# A helical minibinder against a 6-phosphogluconate dehydrogenase NADP-binding domain

The starting design is a 67-residue minibinder whose three helices and short tail lie against a 6-phosphogluconate dehydrogenase NADP-binding domain-containing protein from Colwelliaceae. All structures and binding effects here are computed, not measured.

Target: MKDQIAIIGAGWLGLPLAKYLKQDGHSVVVTATTAFAVEKLAAQQLQAYLFNLPEVENSSEVFHCQTLIICIPPGIRYGKSDYPEKIVAIIKQAEQSTSKVESIILLSSTSVYNGLQGPVNEDSALNLNAEKVAILHRAEQLVSASKIPHKTVLRLAGLVGYDRQPGRFFKNGKAIANPDSVINLIHRDDVVAIIANLLSQQQQNNIGTDQIYNCVAPKHPTRRQFYQKAIAALTQPSAIFSEQCEINGKLIESIYFEKLHYQFHYPDMMTWLDKVELNSKFEGK

Starting binder: NLENLSEEEMKDLMDDFKDMRFAAFEEDDDDEADQELAKAFRSLVEAARANGFDELLMEFMEYYMTF

Helix 1 runs past target Y78, R164 and F169, and the acidic loop after it reaches target R223 and K250. Helix 2 rests against target R77 and Y78, and helix 3 against target T33 and F36. The tail places binder F67 among target L13, C71, I72, P73 and L107.

## The tail and helix 1

The first step is M58L+F67N. Binder M58 leans on target F36, while F67 fills its largely nonpolar pocket. Predicted binding is essentially unchanged, so the starting design remains the running best. L58 has no stable partner and N67 only grazes the pocket, but binder Y63 gains contact with target G11 and W12, which may compensate.

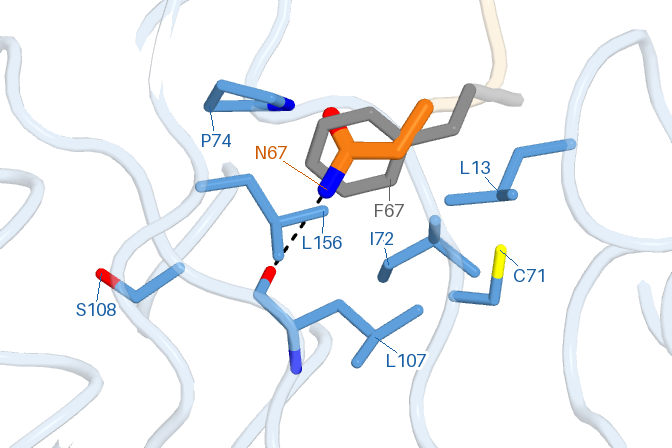
F67N near target L13, C71 and L107, with the old side chain gray, the new one orange and target residues blue. In every panel, a dashed line is a polar contact in that particular model; a bond that most other predictions lack is treated as absent in the text.

Next comes F22N+F25Q in helix 1, where F22 lies against target R164 and F169, and F25 brushes target R77 and S111. The pair is favored by the calculation and becomes the running best. The binder shifts: N22 stays against target R164, Q25 hydrogen-bonds to it, and binder D19 and M20 take up target F169. Amides plausibly suit this arginine's surroundings better than rings do, though neither swap is tested alone.

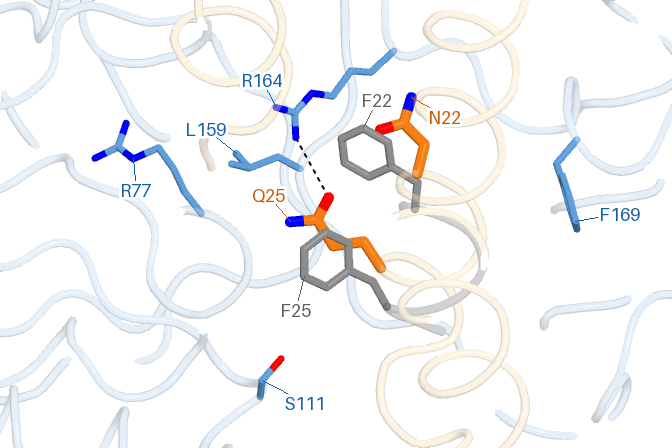
F22N+F25Q among target R77, S111, L159, R164 and F169.

K18N+R21N+D28E alters three charged residues. K18 forms a salt bridge with target D163, R21 sits near the like-charged target R164, and D28 bonds to target S111 and K250. The calculation sees little difference, and the swaps are not kept. N18 loses its bridge, N21 hydrogen-bonds to target Y78, and E28 holds target K250 while reaching N184. Gains and losses may cancel.

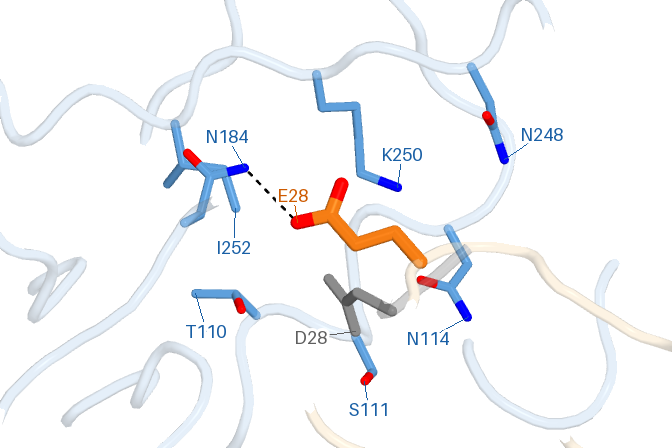
D28E near target S111, N184 and K250.

## Helix 3 and the basic face

Y63L replaces a helix 3 ring that nestles against target G11, W12 and L15, with a backbone hydrogen bond to W12. The result is a large predicted loss, and the swap is dropped. L63 merely skims target W12. Leucine is hydrophobic too, so the site probably needs the reach and flat face of a ring.

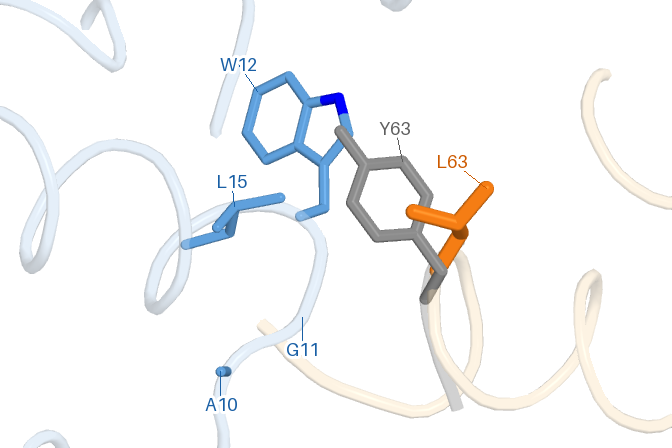
Y63L beside target A10, G11, W12 and L15.

R21E+E62K reverses two charges. R21 is still close to target R164, and E62 hydrogen-bonds to both the side chain and backbone of target T33. This variant is a far poorer predicted binder and is set aside. E21 bonds to target Y78, while K62 keeps a bond to target T33 but loses the one to its backbone. Lysine cannot accept a hydrogen bond as glutamate does, which may matter, although either swap could be responsible.

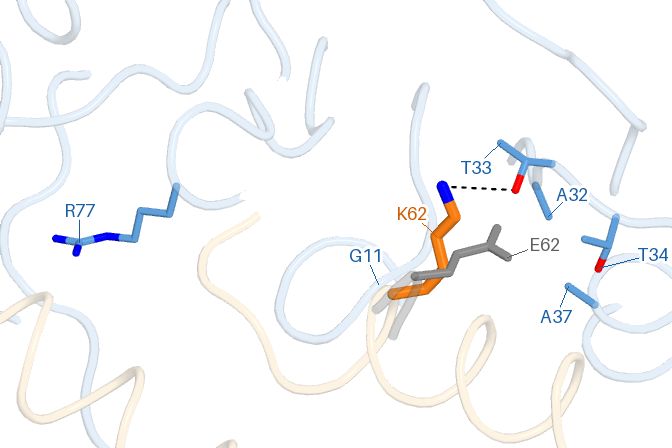
E62K near target A32, T33 and T34.

D19S shortens a residue that lies along target R168 and F169 and forms a salt bridge with the arginine. It is expected to hurt and is not carried forward. S19 hydrogen-bonds to the backbone of target F169, apparently a poor substitute for the charge pairing and side-chain contact.

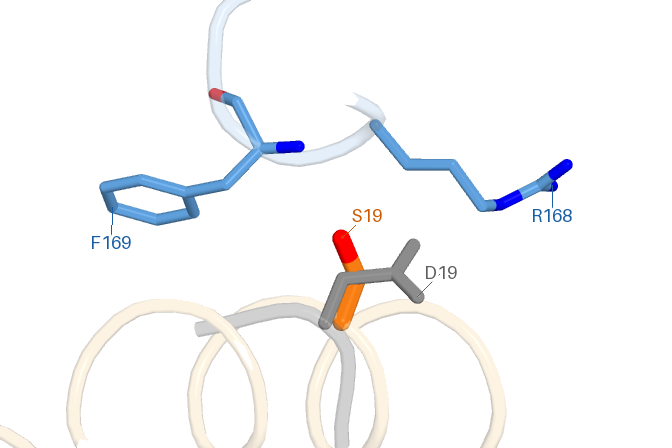
D19S beside target R168 and F169.

## Around target R77 and Y78

In R21S+A38S+F41L, R21 again starts beside target R164, while A38 and F41 in helix 2 have no consistent target partner. The combination brings a predicted gain and is the new running best. S21 hydrogen-bonds to target Y78, L41 settles against that ring, and S38 lightly meets target R77 through G79. Relieving charge repulsion and enclosing the tyrosine may both contribute. Yet N21 and E21 made a similar bond in variants that did not improve, so position 21 cannot simply take the credit.

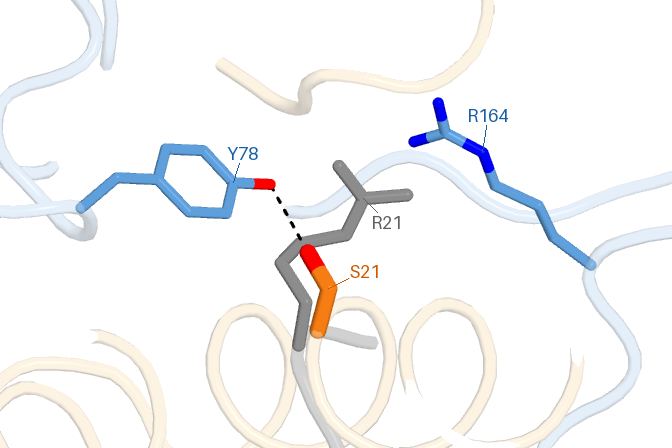
R21S with target Y78 and R164.

L37V trims a helix 2 side chain resting on target R77 and Y78. It yields a better predicted binder, which takes over as the running best. V37 keeps both partners, while elsewhere binder Q25 comes against target L159 and binder D30 bonds to target S111. The smaller side chain may let neighboring parts seat more closely, though its own contacts do not explain the gain.

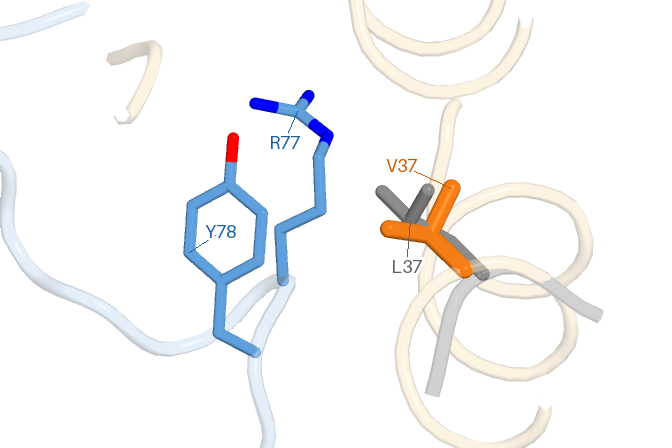
L37V against target R77 and Y78.

## Helix 1 and the acidic loop

The next step is D19N+A24L+D30N. D19 pairs with target R168, and A24 touches target R77. D30 forms salt bridges with target R77 and K132 and hydrogen bonds with S111 and N114. The set is strongly disfavored by the calculation and is discarded. N19 retains a hydrogen bond to target R168, L24 reaches target F169, and N30 has no lasting contact. Removing negative charge from this basic surface is a likely cause, consistent with D19S, but the added bulk of L24 could also matter.

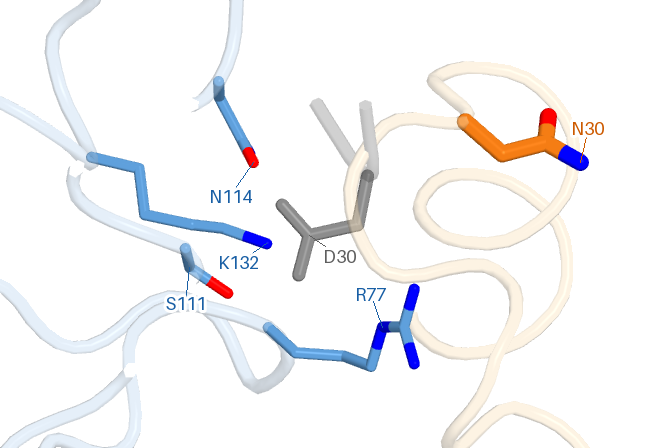
D30N near target R77, S111, N114 and K132.

Q25E turns an amide into an acid. Q25 lies against target G158 and L159, hydrogen-bonding to the L159 backbone and to R164. The predicted loss is large, so glutamine stays. E25 keeps the backbone bond and gains a salt bridge with target R164, but its close fit against L159 goes, as do binder T66's bonds to target R77 and Y78. Perhaps this spot is too enclosed for a charge, which is costly to strip of water.

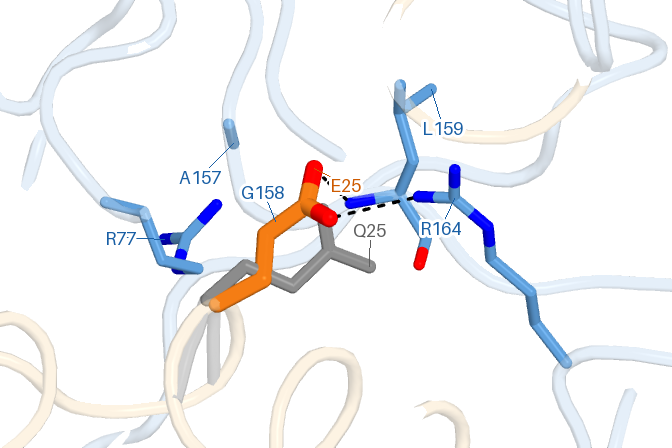
Q25E among target G158, L159 and R164.

F17N+D31L changes F17, which leans on target Y78, and D31, which hydrogen-bonds to target N114. The pair is expected to hurt badly and is not adopted. The calculation cannot place this variant reliably, so its contacts are unknown. Losing either the aromatic contact or the polar bond could contribute.

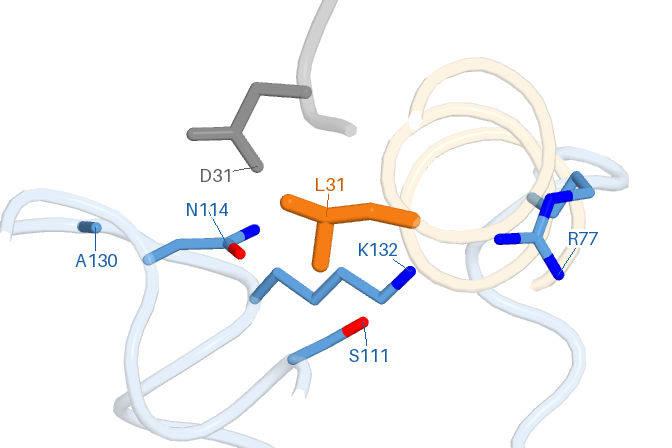
D31L near target N114 and K132, with the variant overlaid on the earlier design's pose.

## Across the helices and tail

E26D+V37L+F67I spans the interface. E26 contacts target L185, R223 and Y227, V37 rests on target R77 and Y78, and F67 occupies the tail pocket. The variant is a poorer predicted binder, leaving the running best in place. D26 and L37 keep their partners, I67 moves toward target P74, S108 and S109, and binder D19 trades target R168 for K171. Undoing the favorable L37V may account for some of the loss.

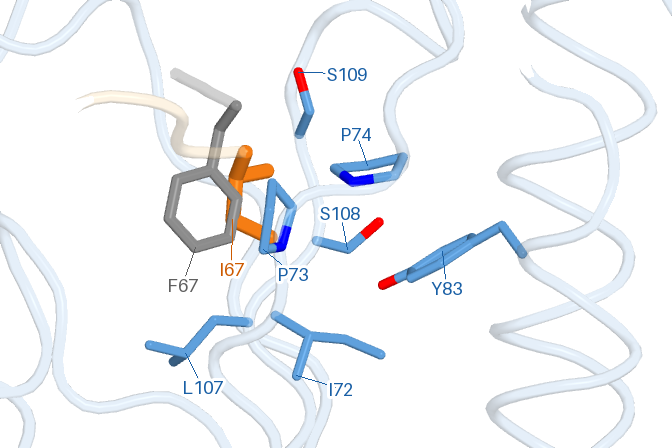
F67I near target P74, L107, S108 and S109.

In D15S+F17Y+E59R, D15 has no regular partner, F17 touches target Y78, and E59 lies against target F36. The calculation heavily disfavors this set, and it is dropped. Y17 and R59 keep those partners and S15 grazes target R168, but binder D19 loses target F169 and Q25 loses target L159. The binder also becomes less negative, which may suit this target poorly, although no single cause stands out.

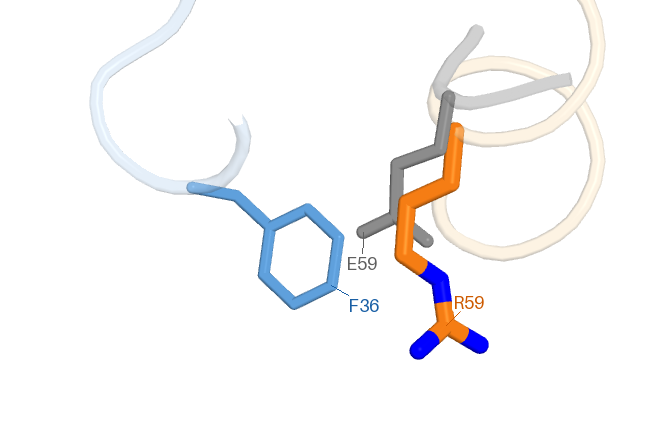
E59R beside target F36.

Q25D+E62S+F67K alters Q25 at target L159 and R164, E62 at target T33 and T34, and F67 in its pocket. A steep predicted loss follows, and the running best stands. No trustworthy binding arrangement emerges. An acid at 25 echoes Q25E, though the shorter side chain at 62 or a charge in the nonpolar pocket could also be at fault.

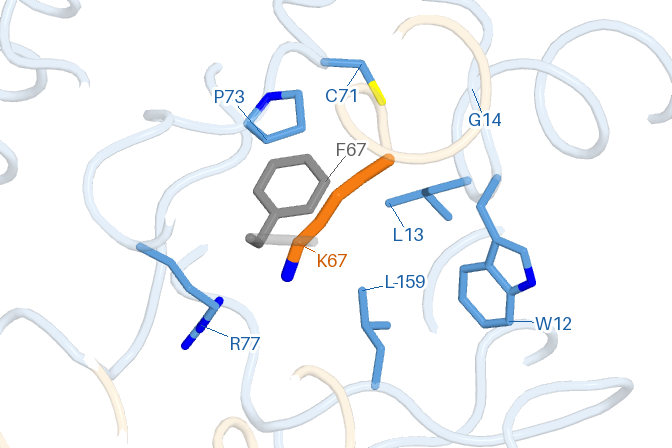
F67K near target W12, L13, C71 and P73, with the variant overlaid on the earlier design's pose.

## What this target wants

The best design carries R21S+F22N+F25Q+L37V+A38S+F41L. It is a far better predicted binder than the start, with a confidently modelled interface.

Best binder: NLENLSEEEMKDLMDDFKDMSNAAQEEDDDDEADQEVSKALRSLVEAARANGFDELLMEFMEYYMTF

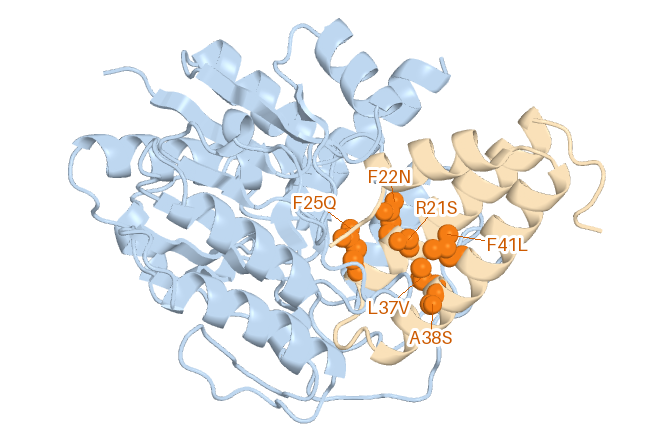
The final complex, with the target pale blue, the binder pale orange and side chains that differ from the start as orange spheres.

Single swaps give the clearest guidance. The predictions favor an acid at binder position 19 for target R168, neutral glutamine at 25 between target L159 and R164, compact valine at 37 against target R77 and Y78, and tyrosine at 63 beside target W12.

With less certainty, since these changed in groups, they favor small polar residues at 21 and 22, F17 and L41 around target Y78, aspartates at 30 and 31 near target K132 and N114, and glutamate at 62 for target T33. F67 fills the tail pocket, but an early variant tolerated its replacement.

The calculations argue against an acid at 25, leucine at 63, and removing the acids that face the target's arginines and lysines. As Q25E shows, a new salt bridge alone does not ensure a predicted gain.